A nanobody against an archaeal four-helix bundle protein

The starting design is a nanobody that uses all three CDR loops to sit against a four-helix bundle protein from a Candidatus Woesearchaeota archaeon. All structures and binding effects described here are computed, and none has been measured. Numbering runs sequentially along each chain and follows no antibody scheme.

Target: MAQNYKQLRIWKRSFELALKVYKITAKFPKSEKYNLTAQIRRAATSISTNIAEGASRHTARDFIRFLHQSYGSLKEAENLLLLSKELKYLLVKDFQPLQKEIDEIARMIYRFIERIKG

Starting design: QVQLVESGGGLVQAGDSLRLACAASGITDDDYIMGWFRQAPGKEREYIARIHTVVGFTYYADSVKGRYTISRDNAKNTAYLQMNSLKPEDTANYYCAAALDDDDYLSDDEFKYWGQGTQVTVSS

In silico complex, binder last:
Amino acid sequence: MAQNYKQLRIWKRSFELALKVYKITAKFPKSEKYNLTAQIRRAATSISTNIAEGASRHTARDFIRFLHQSYGSLKEAENLLLLSKELKYLLVKDFQPLQKEIDEIARMIYRFIERIKG
Amino acid sequence: QVQLVESGGGLVQAGDSLRLACAASGITDDDYIMGWFRQAPGKEREYIARIHTVVGFTYYADSVKGRYTISRDNAKNTAYLQMNSLKPEDTANYYCAAALDDDDYLSDDEFKYWGQGTQVTVSS
Repeated sequence: MAQNYKQLRIWKRSFELALKVYKITAKFPKSEKYNLTAQIRRAATSISTNIAEGASRHTARDFIRFLHQSYGSLKEAENLLLLSKELKYLLVKDFQPLQKEIDEIARMIYRFIERIKG
Repeated sequence: QVQLVESGGGLVQAGDSLRLACAASGITDDDYIMGWFRQAPGKEREYIARIHTVVGFTYYADSVKGRYTISRDNAKNTAYLQMNSLKPEDTANYYCAAALDDDDYLSDDEFKYWGQGTQVTVSS
């Protein structure tokens, strides 16, 4: 019941973001494979992973702690994607939809936290 | 179309218990908040309880904490409000409400869907 994180919209959207990040970073220079590409992918997968782990917790307080960690990973991914755009690994036209999705997920996480505070 | 239907209201004596139900239909996403409100004559509507339909976390207003319990039947898409140790002050019209995410997810978050209400009257 509390373990069904796949039903949460914050998880669904964050998981799909990670898929998009894997797709877009596949085009990055091979020299970045173990640097920027790996860092972005780790940050992006951590967003949904923290939501899934937090949803297994028994209290809202514990879940909220994981949601804050998820938010931190979301901002890390945003920062590294912005860097990737400035380094010209990522076109503005490909970056802007990712930025928009990240902003929406950030608001969804905030709203979810407010809805479960007790 | 989202519909919320309350049932279980009635006239009871102080100290009695009563269980309200809120049956929801037309909701396509399991990720929402089901809440209970009440409004006594001449008073503002009071937010008294809620449950998150996926993770099951609850909230209770201080006025009912310890006496009321919200629960959910997963199979029936129905929320219940168990009201114990009722007092004349609990006399009110009780409404269930749902806070769903709509297509404009970025707008302010308020309960958008409401039932018609069920009257609870507690005599002394």

In CDR1, Asp29, Asp30 and Asp31 meet the target's Gln7, Leu8 and Arg9, while Ile33 rests on its Arg115. In CDR2, His52, Val54, Val55 and Phe57 cover a largely hydrophobic patch including the target's Leu8, Phe63, Phe112 and Ile116. In CDR3, Asp101 forms salt bridges with the target's Arg9, Arg111 and Arg115, and Asp109 also pairs with Arg115. Each candidate is made from the best design so far and compared with it.

The first candidate combines Asp101Asn and Asp109Tyr, and predicted affinity is essentially unchanged. Both CDR3 positions lose their salt bridges. Asn101 instead lies against the target's Arg9 and makes a backbone hydrogen bond with it, while Tyr109 rests on Arg115. The binder's Asp103 picks up a salt bridge to Arg9, so the new contacts may offset the lost ones. The starting design stays.

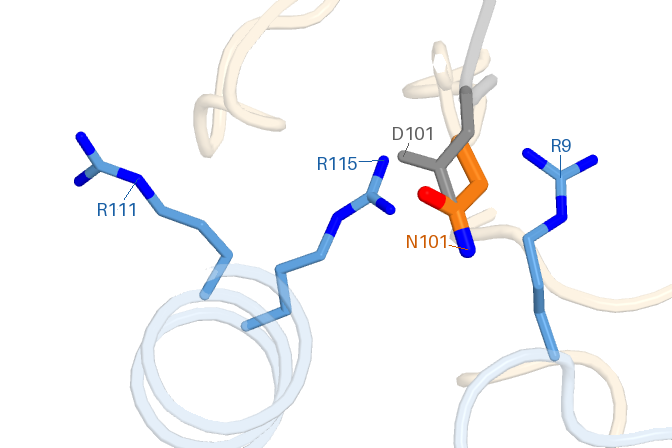
Asp101Asn is shown with the old side chain in gray, the new one in orange, and the target's Arg9, Arg111 and Arg115 in blue. Throughout, dashed lines are the polar contacts of just the one model drawn; the text counts only contacts that most of the models share.

With Asp29Tyr and Asp104Glu, predicted affinity rises. Tyr29 gives up the salt bridge to the target's Arg9 but still packs against it, as an aromatic ring can do well with arginine, and the binder's Asp31 takes over the charge pairing. Position 104 in CDR3 has no lasting contact before or after. The tyrosine is the likelier cause, though the two are not separated. Both are carried forward.

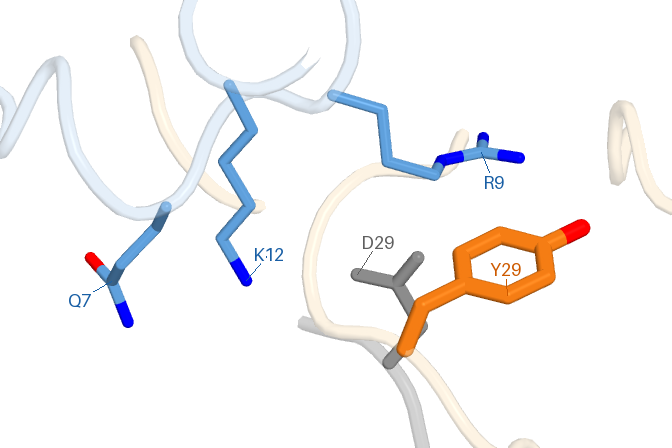
Asp29Tyr is shown near the target's Gln7, Arg9 and Lys12.

Tyr29Ser together with Ser107Glu is expected to hurt. Tyr29 had been lying on the target's Arg9, and Ser107 in CDR3 had a backbone hydrogen bond with its Arg111. The candidate cannot be placed confidently on the target, so either replacement could be responsible. Neither is kept.

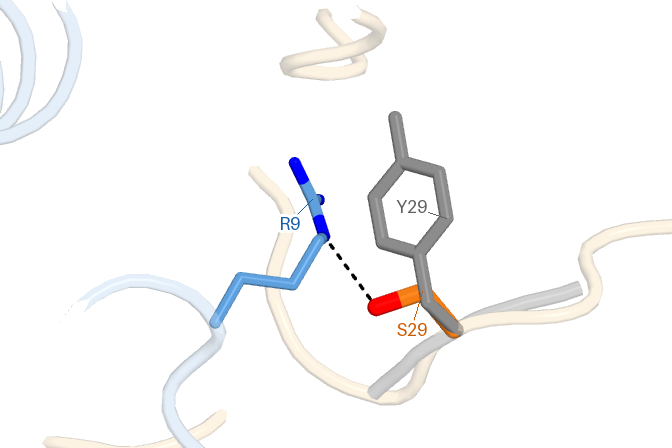
Tyr29Ser is shown with the target's Arg9.

Val55Ser makes predicted affinity fall sharply. The valine sits against the target's Leu8 and Phe63, and with serine no reliable binding arrangement emerges. A small polar side chain is probably a poor partner for this greasy surface, and valine stays.

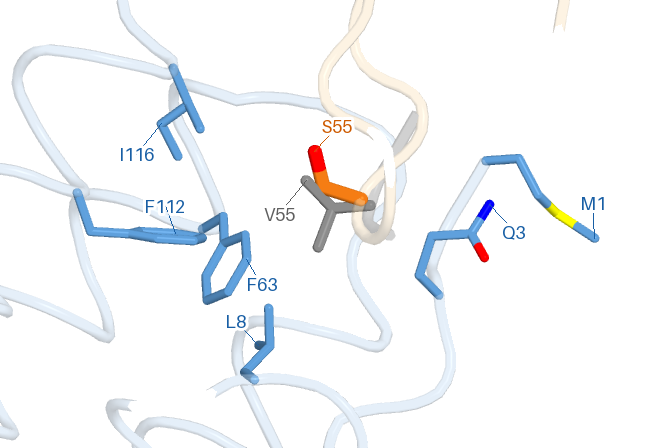
Val55Ser is shown among target residues including Leu8, Phe63 and Phe112.

For Tyr29Gly with Asp30Ile, predicted affinity falls. Ile30 packs against the target's Gln7, which the aspartate only grazed, but Gly29 has no side chain to cover Arg9. Losing the ring, or loosening CDR1, may outweigh the new contact. The pair is dropped.

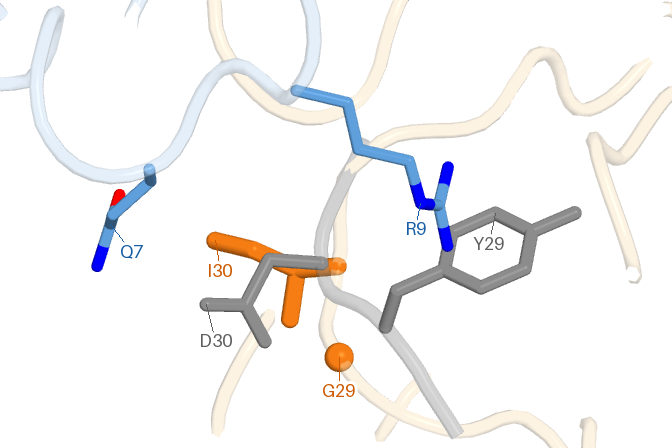
Asp30Ile and Tyr29Gly are shown with the target's Gln7 and Arg9.

Glu110Met, in CDR3, is expected to help. The glutamate only brushed the target's Arg111 and Arg115, whereas methionine settles against Arg115, and the binder's Asp101 gains packing on Arg111. Arginine has a long hydrocarbon stem, and covering it seems worth more here than a loosely placed opposite charge. Met110 joins the best design so far.

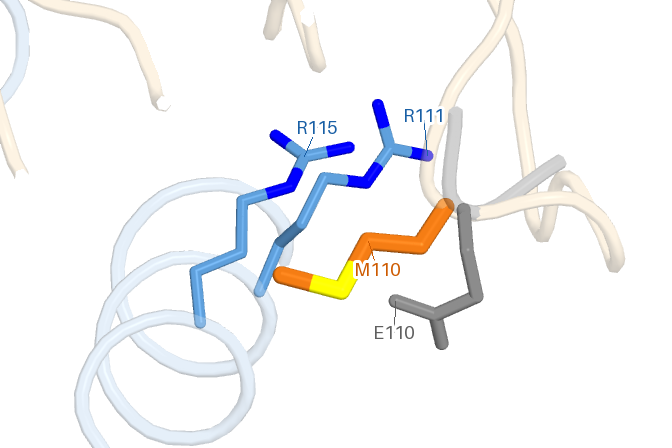
Glu110Met is shown with the target's Arg111 and Arg115.

Ile33Trp follows, and predicted affinity rises substantially. Isoleucine reached only the target's Arg115, while the broad indole spans Arg115 and Ile116. Nearby, the binder's Val55 gains contact with Phe112, and its Tyr59 packs on Ile116 and hydrogen-bonds to that residue's backbone. The binder's Arg50 gives up contacts with Ile116 and Lys117, and Asp30 loses a hydrogen bond to Gln7. The larger ring apparently seats the nanobody better against the end of this helix, and it is retained.

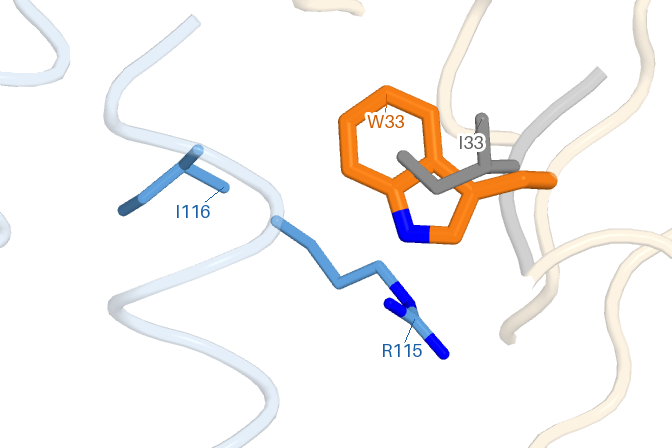
Ile33Trp is shown with the target's Arg115 and Ile116.

With Val55Tyr, predicted affinity falls. Tyrosine still touches the target's Leu8 and Phe63 and reaches its Ala55, but loses Phe112. Taken with the serine result, this suggests a site suited to a compact hydrophobic side chain. Valine again stays.

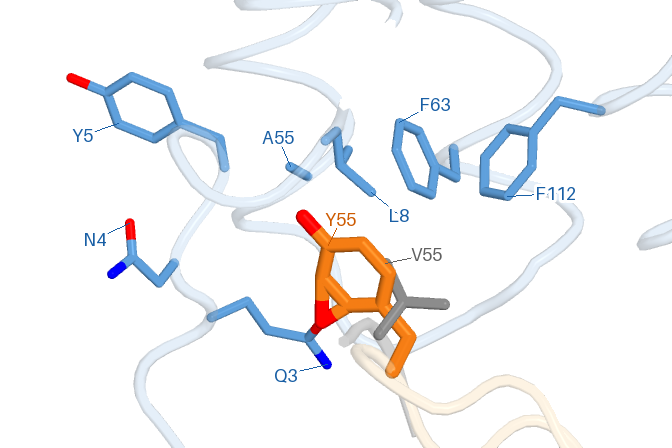
Val55Tyr is shown among target residues including Leu8, Ala55, Phe63 and Phe112.

Tyr59Thr, in CDR2, is expected to hurt badly. The shorter threonine still touches the target's Gly118 but loses both the packing on Ile116 and the hydrogen bond to its backbone. Farther off, the binder's Asp101 lets go of Arg111, and Leu100 loses a backbone hydrogen bond with Arg9. Tyrosine's reach seems to steady the wider interface, and it remains.

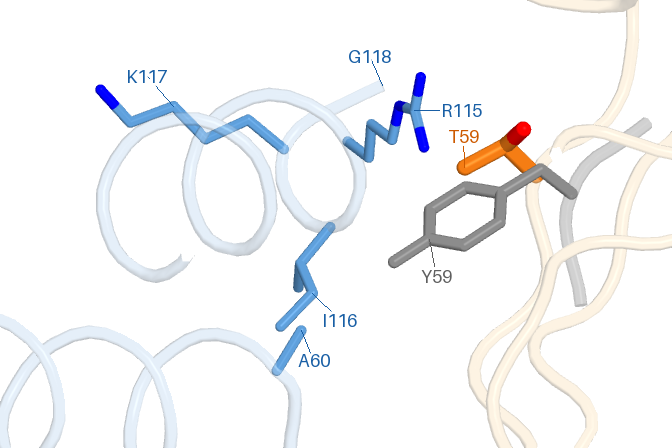
Tyr59Thr is shown near the target's Arg115, Ile116, Lys117 and Gly118.

Predicted affinity falls with Phe57Val. The phenylalanine bridges the target's Thr59, Ala60, Phe63 and Ile116, whereas valine touches only Met1, and the binder's Val55 slips off Leu8. A small branched side chain probably cannot span this patch, so Phe57 is kept.

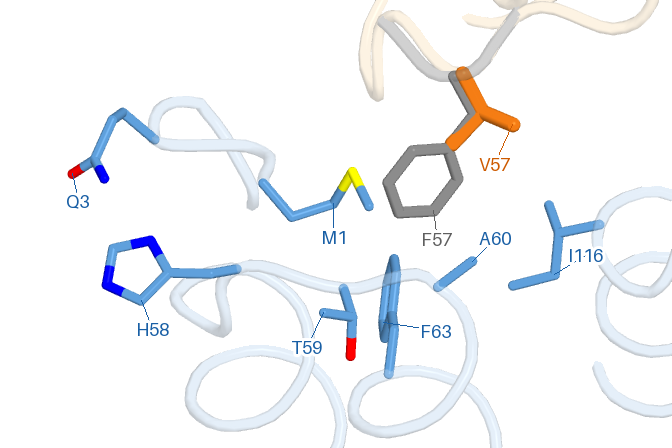
Phe57Val is shown among target residues including Met1, Thr59, Ala60, Phe63 and Ile116.

The pairing of Arg50Tyr and Tyr59Val is expected to hurt. Tyr50 preserves the hydrogen bond to the backbone of the target's Arg115 and adds packing there. Val59 still touches Ile116 and Gly118 but cannot make tyrosine's hydrogen bond, and the binder's Asp101 again loses Arg111. This echoes the threonine result, although the share due to position 50 is unknown. Neither replacement is adopted.

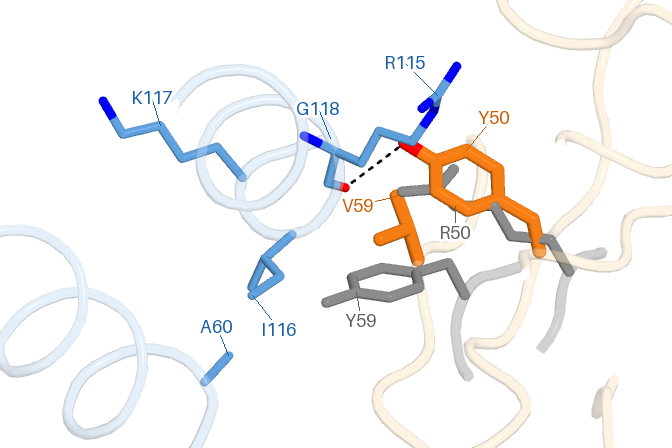
Tyr59Val and Arg50Tyr are shown near the target's Arg115, Ile116 and Gly118.

When Arg50Glu is combined with Val54Pro, predicted affinity falls steeply. Arg50 had donated a hydrogen bond to the backbone of the target's Arg115, and Val54 had rested on Gln7 and Leu8. The new complex is too uncertain to interpret. Glutamate cannot donate that bond and proline may distort CDR2, so either could be at fault. Both are discarded.

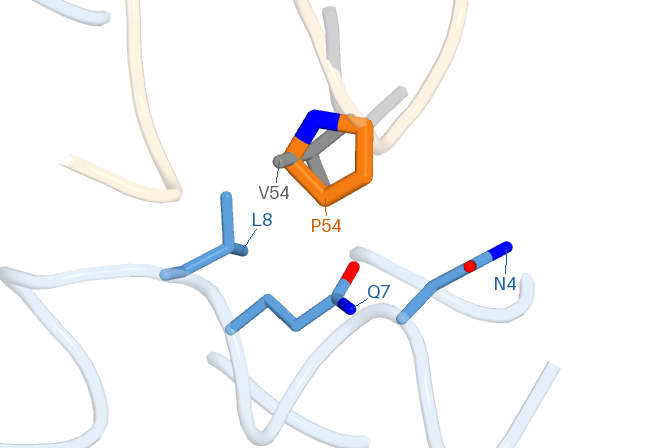
Val54Pro is shown with the target's Asn4, Gln7 and Leu8.

Tyr29Ser with Glu104Asp is expected to hurt considerably. Ser29 hydrogen-bonds to the target's Arg9 in place of the ring's packing, while the binder's Val55 loses Phe112 and Leu100 loses its bond with Arg9. Asp104 no longer sits near the target's own Glu104, which should if anything ease repulsion. Suspicion therefore rests on the missing tyrosine, though it is not isolated. The best design so far stands.

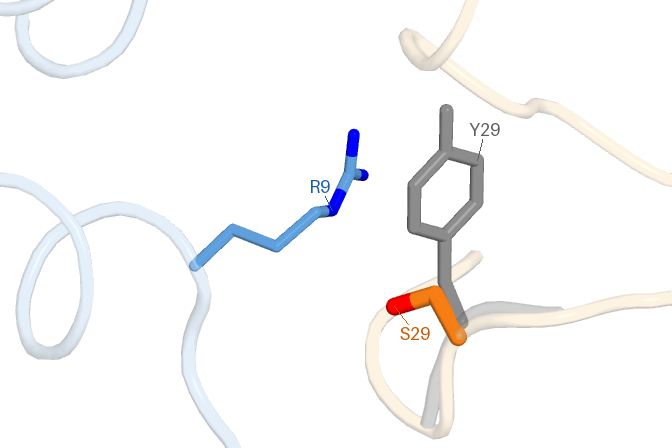
Tyr29Ser is shown beside the target's Arg9.

With Trp33Ile and Leu100Ile, predicted affinity falls. Ile100 in CDR3 keeps the backbone hydrogen bond with the target's Arg9. Ile33, however, loses Ile116, and with it go the binder's Val55 contact with Phe112 and the Tyr59 hydrogen bond. This undoes much of what arrived with tryptophan, making position 33 the probable cause. The pair is set aside.

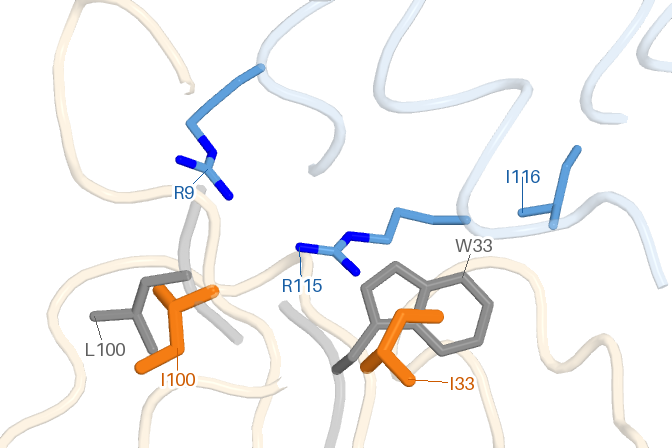
Trp33Ile and Leu100Ile are shown with the target's Arg9, Arg115 and Ile116.

Asp102Asn, in CDR3, is expected to hurt. Both side chains only skim the target's Arg9, so the direct contacts do not explain the result. The neighboring Asp101 loses its salt bridge to the target's Arg111, which may reflect a shifted loop or weaker attraction to this basic surface. Aspartate stays.

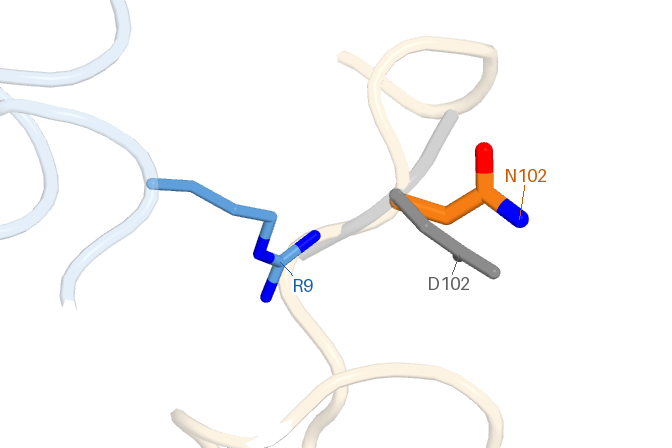
Asp102Asn is shown with the target's Arg9.

The best design overall carries Asp29Tyr, Ile33Trp, Asp104Glu and Glu110Met. Its predicted affinity is far above the starting design's, and its interface is modelled with confidence.

Final design: QVQLVESGGGLVQAGDSLRLACAASGITYDDYWMGWFRQAPGKEREYIARIHTVVGFTYYADSVKGRYTISRDNAKNTAYLQMNSLKPEDTANYYCAAALDDDEYLSDDMFKYWGQGTQVTVSS

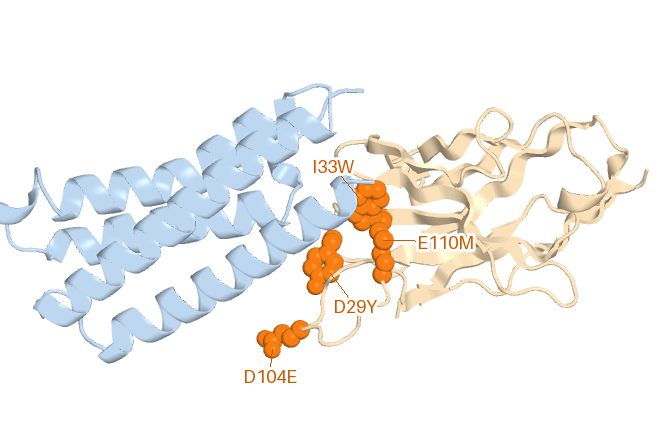
The whole final complex is shown with the target in pale blue, the binder in pale orange, and the side chains that differ from the start as orange spheres.

For this target, the predictions favor broad packing around the arginines and the hydrophobic patch. At the target's Arg115 and Ile116, they favor a large aromatic at binder position 33, a flexible hydrophobe at 110, and a tyrosine at 59 that reaches the backbone. Over the target's Leu8, Phe63 and Phe112, they favor a compact valine at binder position 55, with an aromatic beside it at 57. At the target's Arg9, a ring at binder position 29 appears best, supported by Asp31. Acidic groups matter selectively: the binder's Asp102 is worth keeping, while Asp101 and Asp109 can be replaced together with little predicted change in the starting design. The changes to avoid are shrinking the aromatics at 29, 33, 57 and 59, making 55 polar or bulky, and combining an acid at 50 with a proline at 54.